# Designing a minibinder against flagellar FliJ

Target, the bacterial flagellar protein FliJ: MAFVFRFQQILQICLHEENEVKTRLAQKDGQIAGIKAEIKKFKDEYDQALEQKILDLQAGAMTKVQMYPAYLLRLQRAWEFNEEELERLEKQRQKIVDELMVKRRSRMTYEKMREKDEAAYTKEMLKKEQKKLDEYGNRIRKTAGDNDDA

Starting binder, 88 residues: MDERTREVFRRVVEEVFVNSDLPKEEKVKRFARELREGLGVEGIEISDLERFARRALKWWEEDDLSVEDAVETFVFIFSRFLRLQAAA

Predicted complex (target, then binder):
Amino acid sequence: MAFVFRFQQILQICLHEENEVKTRLAQKDGQIAGIKAEIKKFKDEYDQALEQKILDLQAGAMTKVQMYPAYLLRLQRAWEFNEEELERLEKQRQKIVDELMVKRRSRMTYEKMREKDEAAYTKEMLKKEQKKLDEYGNRIRKTAGDNDDA
Amino acid sequence: MDERTREVFRRVVEEVFVNSDLPKEEKVKRFARELREGLGVEGIEISDLERFARRALKWWEEDDLSVEDAVETFVFIFSRFLRLQAAA
């Protein structure tokens, strides 16, 4: 069967556009995962610094102890900044998801049209094949009947 | 670790945050522009640098940091910020 979809070029454009958006979404998800890992790292470093501060205090290492306030604040400001950046990235991700849904709907519309057109083509081709078989069978019966009359 | 980066931040903090009477929004814009030029980070959008600069100014105003502590904090956070931008 040689079915040709009348909107095949448009369908291919829709597929390409959907894939471009999927690529952008994957890139955004990578950014989000990276910033989440950094937030966890800073919070873990903060907890470790608190534990180490206690040990340094117990050991009388007062030069080290006086350095912890600035260091702890630095870690806190770092993860606070990253949490704000994460919120921005999550909003950007949602916009990409919304765009993906629009592109997917467009592609699905043309795929449904192709399915309908292909089914109609297949049905018409089966009708033509059955008509040929009926004509062949009638020709055989007519030939056999002519022999009998004879 | 990059002493040039630390020197650029020190200069910009001193010139823009300490020794200027610019309005807050102009301090943010000038801080971001001076960082971009001084560090040569052409691949980063100026709006991203302005977002960093706005947080840096807020921390400067709220945390009562010495210039030295502010520079160390800004360099620390900025270096992570750059790595996240590069990972994109």

The site lies on the target's helices, where I35, F42, A78 and F81 offer nonpolar surface among charged residues such as E38, R74, R77, E84 and E85. The binder meets it mainly with helices 3 and 4. All structures and binding outcomes here are computer predictions, not measurements.

Each round makes replacements in the current lead, the best binder so far, and is judged against it.

## Round 1

Does R51D improve predicted recognition of the target?

Prediction: No, recognition is about the same, and the starting design stays.

On binder helix 3, R51 forms a salt bridge with target E85 but also lies against the like-charged target R88. Aspartate keeps neither contact, so losing an attraction and a repulsion may roughly cancel.

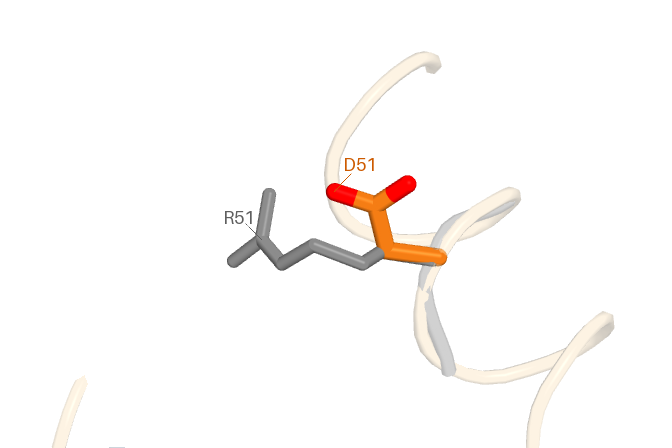
R51D, with the old binder laid onto the new pose, the old side chain gray and the new one orange; target residues, otherwise blue, are too distant to appear. These views use one predicted model apiece and draw its polar contacts as dashes; the description keeps to bonds found in a majority of the models.

## Round 2

Does W59F undermine what the current lead does well?

Prediction: Yes, it weakens binding and is dropped.

W59, on binder helix 3, touches target R77 and F81, whereas phenylalanine reaches only R77. The smaller ring probably gives up packing without supplying anything in return.

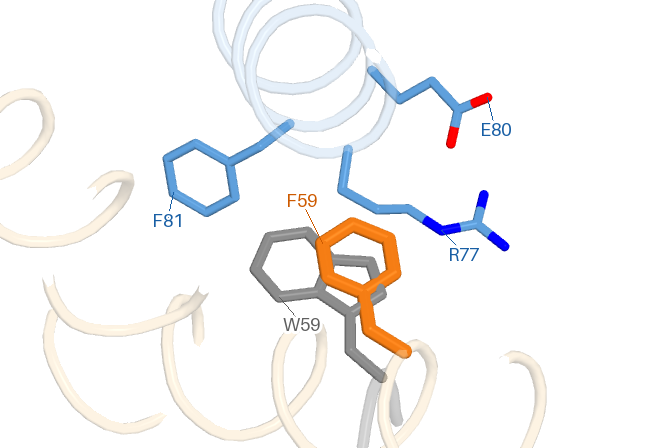
W59F beside target R77, E80 and F81.

## Round 3

Is R55N/F76D/A88H expected to strengthen, weaken or preserve binding?

Prediction: It weakens binding, so the lead stands.

On binder helix 3, N55 trades a salt bridge with target E84 for a hydrogen bond. On helix 4, D76 loses the phenylalanine's contacts with target F42, R74, L75 and A78. The binder's terminal H88 adds a hydrogen bond to the backbone of target G30. Losing the aromatic packing is a plausible cause, though no replacement is isolated.

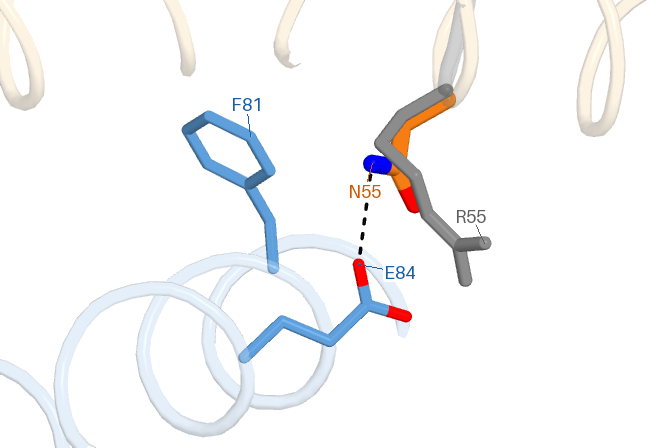
R55N beside target F81 and E84.

## Round 4

If I introduce R55I, does predicted binding go down?

Prediction: Yes, it drops sharply, and arginine stays.

Isoleucine still touches target F81 and E84 but cannot form the salt bridge with E84. That pairing probably matters, although contacts elsewhere also shift.

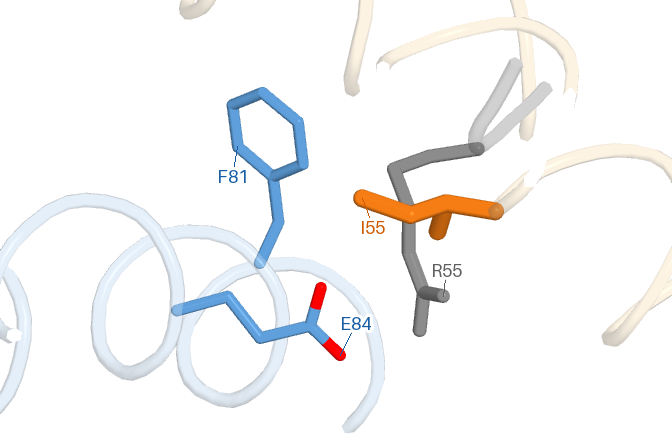
R55I beside target F81 and E84.

## Round 5

Should we expect V12A to bind worse than the current lead?

Prediction: No, about the same, and it is not carried forward.

Neither side chain makes a lasting target contact from this spot on binder helix 1, which may explain the indifference.

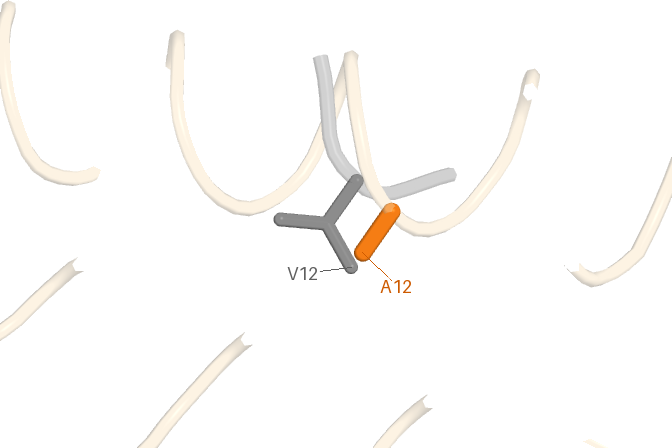
V12A, with no target residue near enough to draw.

## Round 6

Is modelled binding preserved, improved or reduced following I77V/L84R/A88E?

Prediction: Improved, and this becomes the current lead.

On binder helix 4, V77 retains the contacts with target R77, A78 and F81. Further along, R84 rests against target I35 as leucine does, while adding a salt bridge to target E38 and a hydrogen bond to target N82. Binder position 88 now only grazes target Q31. Arginine's long stem and charged tip seem suited to this mixed surface, but the gain belongs to the replacements as a group.

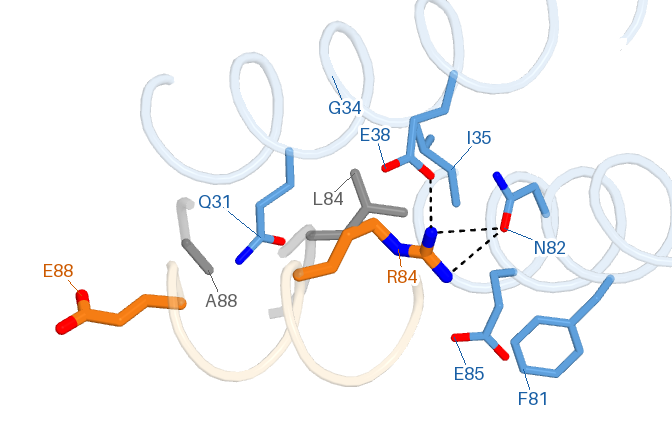
L84R/A88E near target Q31, I35, E38 and N82.

## Round 7

Does R51N/W59Y/R84Q confer better predicted recognition?

Prediction: No, recognition is far worse, and the lead is unchanged.

The replacements remove the arginines that pair with target E85 and E38 and alter the ring beside target R77. The variant cannot be placed reliably on the target, so its contacts offer no explanation.

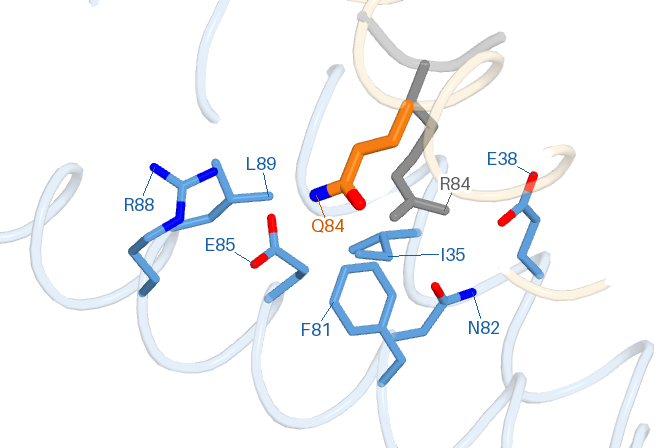
R84Q, laid onto the earlier design's pose, near target I35, E38 and N82.

## Round 8

Does R55I undermine the current lead, which now carries I77V/L84R/A88E?

Prediction: Yes, binding weakens, and R55 is retained.

Again, packing against target F81 and E84 survives while the salt bridge disappears. The repeat suggests that nonpolar contact cannot substitute for positive charge here.

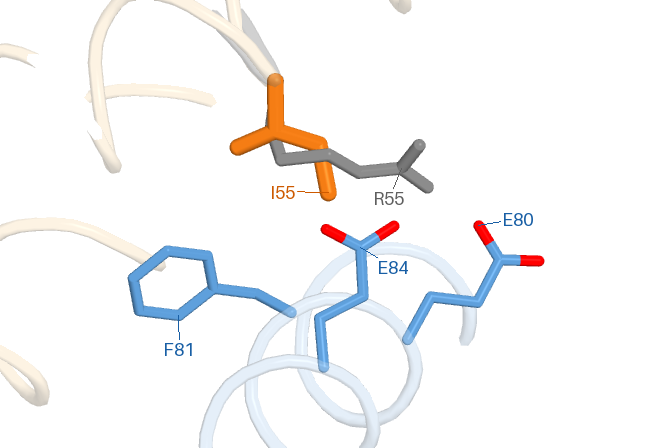
R55I beside target E80, F81 and E84.

## Round 9

What is the best estimate for R80V: stronger, weaker or unchanged computed binding?

Prediction: Stronger, and R80V joins the lead.

On binder helix 4, R80 touches target F42 but brings its positive charge close to target K41. Valine keeps the packing and probably relieves that repulsion. Binder R83 also gains a salt bridge with target E38, and the backbone of binder A87 a hydrogen bond to target Q31. Meanwhile, binder R55 and W59 lose touch with target F81, and binder R84 loses its bond to target N82.

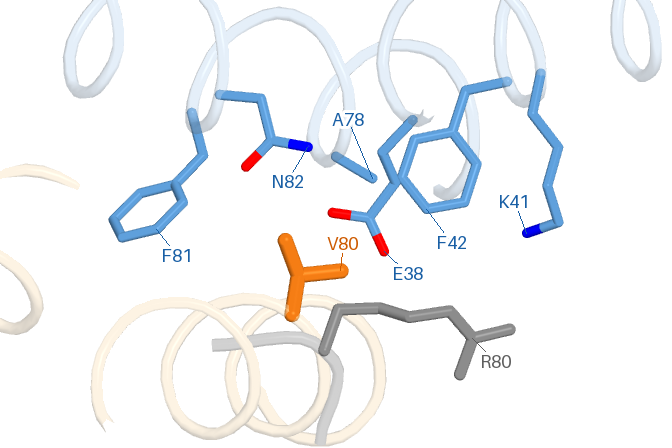
R80V near target E38, K41 and F42.

## Round 10

If I introduce R6V, does expected binding fall?

Prediction: No, it holds steady, and the lead keeps R6.

This position on binder helix 1 has no stable target contact before or after. A new salt bridge between binder E72 and target R74 brings no evident benefit.

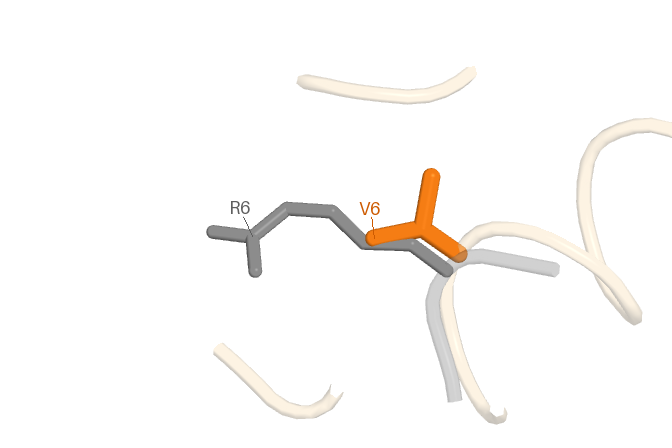
R6V, with no target residue close enough to show.

## Round 11

Is the W59D variant expected to bind worse than the current lead?

Prediction: No, it should bind better, and it takes the lead.

By now, binder W59 touches only target R77. Aspartate keeps that contact and adds a salt bridge to it, apparently outweighing the nearby negative charge of target E80. Binder R55 also regains contact with target F81. Unlike phenylalanine in round 2, aspartate offers a complementary charge in exchange for lost bulk.

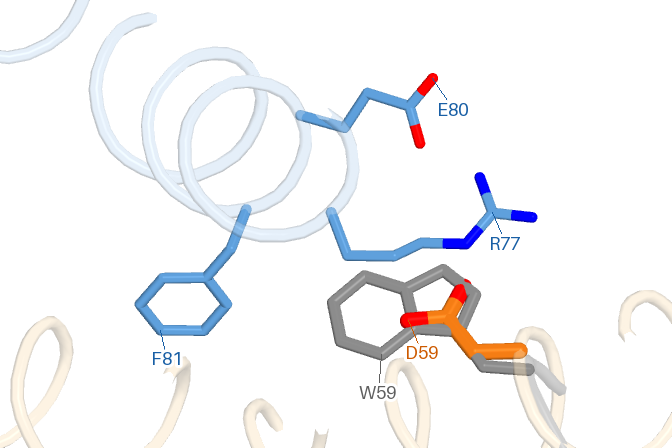
W59D beside target R77, E80 and F81.

## Round 12

Is predicted binding preserved, improved or reduced after D63Q/F76D/V77I?

Prediction: Greatly reduced, so all three are discarded.

No dependable bound arrangement emerges. Binder helix 3 loses D63, an acidic partner for target R77, and helix 4 loses the F76 ring, while V77I restores the starting residue. F76D also features in round 3, which makes it a suspect without proving it responsible.

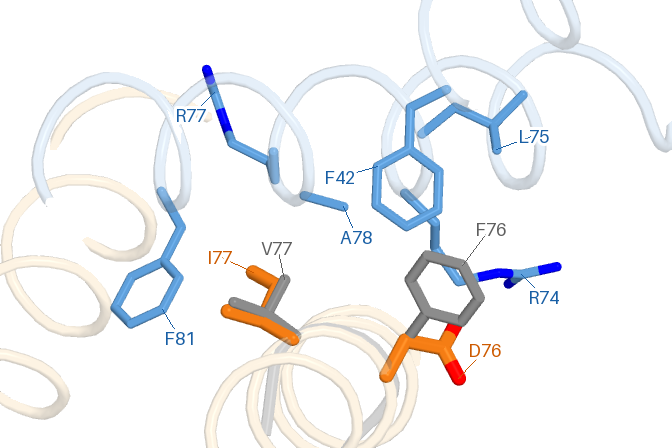
F76D/V77I, laid onto the earlier design's pose, near target F42, R74, L75, R77, A78 and F81.

## Round 13

Does K58R/D59F/V80I improve modelled recognition?

Prediction: No, recognition worsens greatly, and the lead stays.

On binder helix 3, R58 forms a salt bridge with target E84, which lysine only brushes. Binder I80 reaches target A78 and F81 as well as F42, while binder F59 loses the salt bridge to target R77. That loss fits round 11, though the effects cannot be separated. Added contacts do not guarantee a better design.

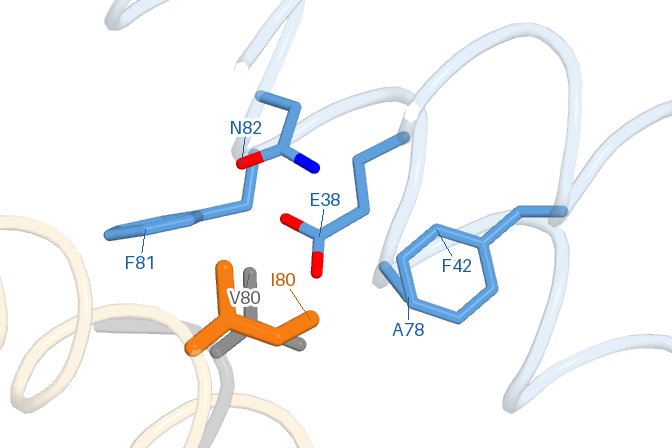
V80I near target F42, A78 and F81.

## Round 14

Does T73Y undermine the current lead's predicted hold on the target?

Prediction: Yes, severely, and it is set aside.

On binder helix 4, T73 sits against target R74 and R77. With tyrosine, the binder has no reliable placement, perhaps because the ring is too large for that space.

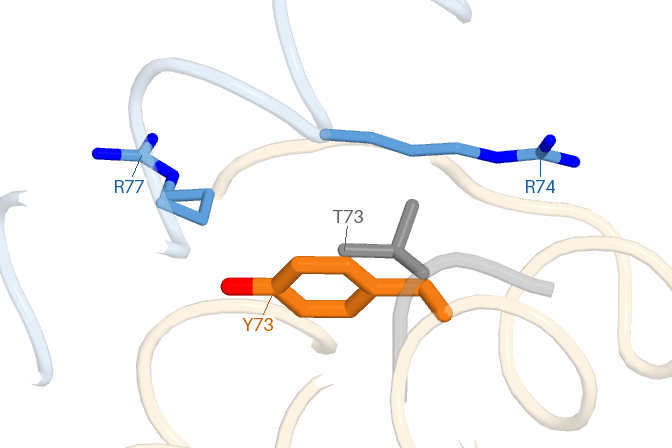
T73Y beside target R74 and R77.

## Round 15

Would you expect R55E/L65K/A87T to strengthen, weaken or preserve binding?

Prediction: It weakens binding greatly and is not kept.

Reversing the charge at binder position 55 removes salt bridges with target E80 and E84 and puts an acid beside E84. In a binder loop, K65 loses leucine's contact with target L73, and on helix 4, T87 loses the backbone hydrogen bond to target Q31. All three may contribute.

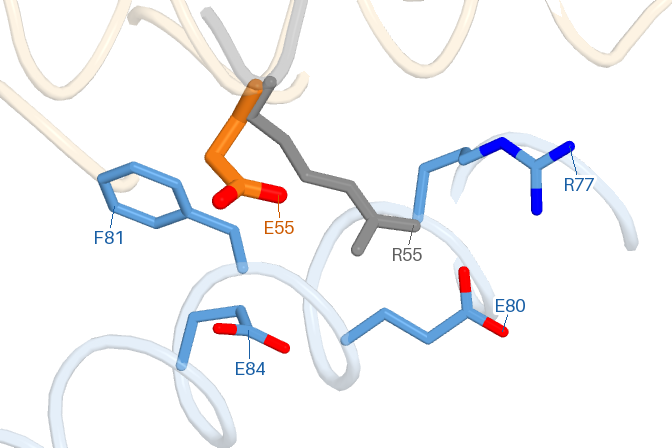
R55E near target R77, E80, F81 and E84.

## Round 16

Following T73I, is computed binding preserved, improved or reduced?

Prediction: Preserved, and the lead retains threonine.

Isoleucine keeps the contacts with target R74 and R77 and reaches target L73, which binder L65 stops touching. Together with round 14, this suggests that size and shape matter more here than threonine's hydroxyl.

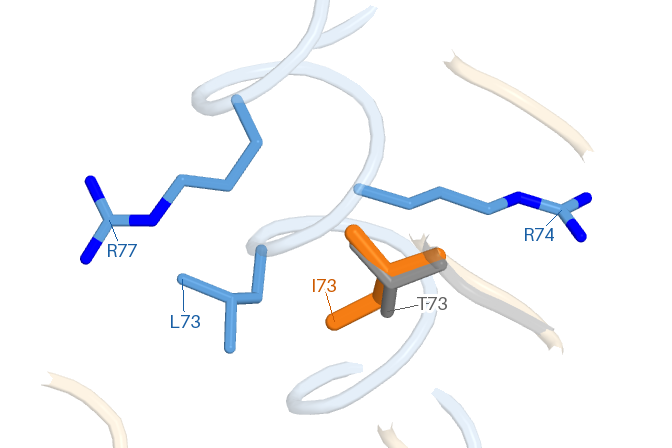
T73I beside target L73, R74 and R77.

## What the target wants from a binder

The best design comes from round 11. It carries W59D/I77V/R80V/L84R/A88E and is predicted to bind far better than the start, with a confidently modelled interface.

Final binder: MDERTREVFRRVVEEVFVNSDLPKEEKVKRFARELREGLGVEGIEISDLERFARRALKDWEEDDLSVEDAVETFVFVFSVFLRRQAAE

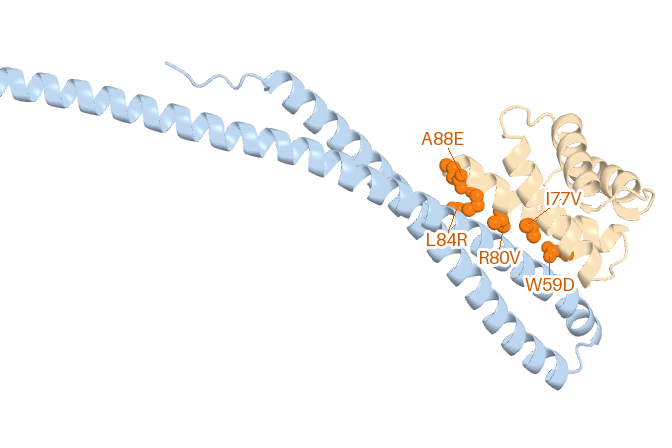
The final complex, with the target pale blue, the binder pale orange and side chains that differ from the start as orange spheres.

On binder helix 3, the predictions favor complementary charges: arginine at 55 for target E80 and E84, and aspartate at 59, which joins binder E62 and D63 around target R77.

On helix 4, they favor a compact branched residue at 73 and a small nonpolar one at 80, against target F42. The best design also keeps F76 against target F42, R74, L75 and A78, rests its V77 and F81 on target F81, and pairs its R83 and R84 with target E38, although none of these binder residues is tested alone.

Binder positions 6, 12 and 51 tolerate the single replacements tried. The predictions argue against removing the positive charge at 55, placing one at 80 near target K41, or putting a bulky ring at 73, and more tentatively against an acid at 76.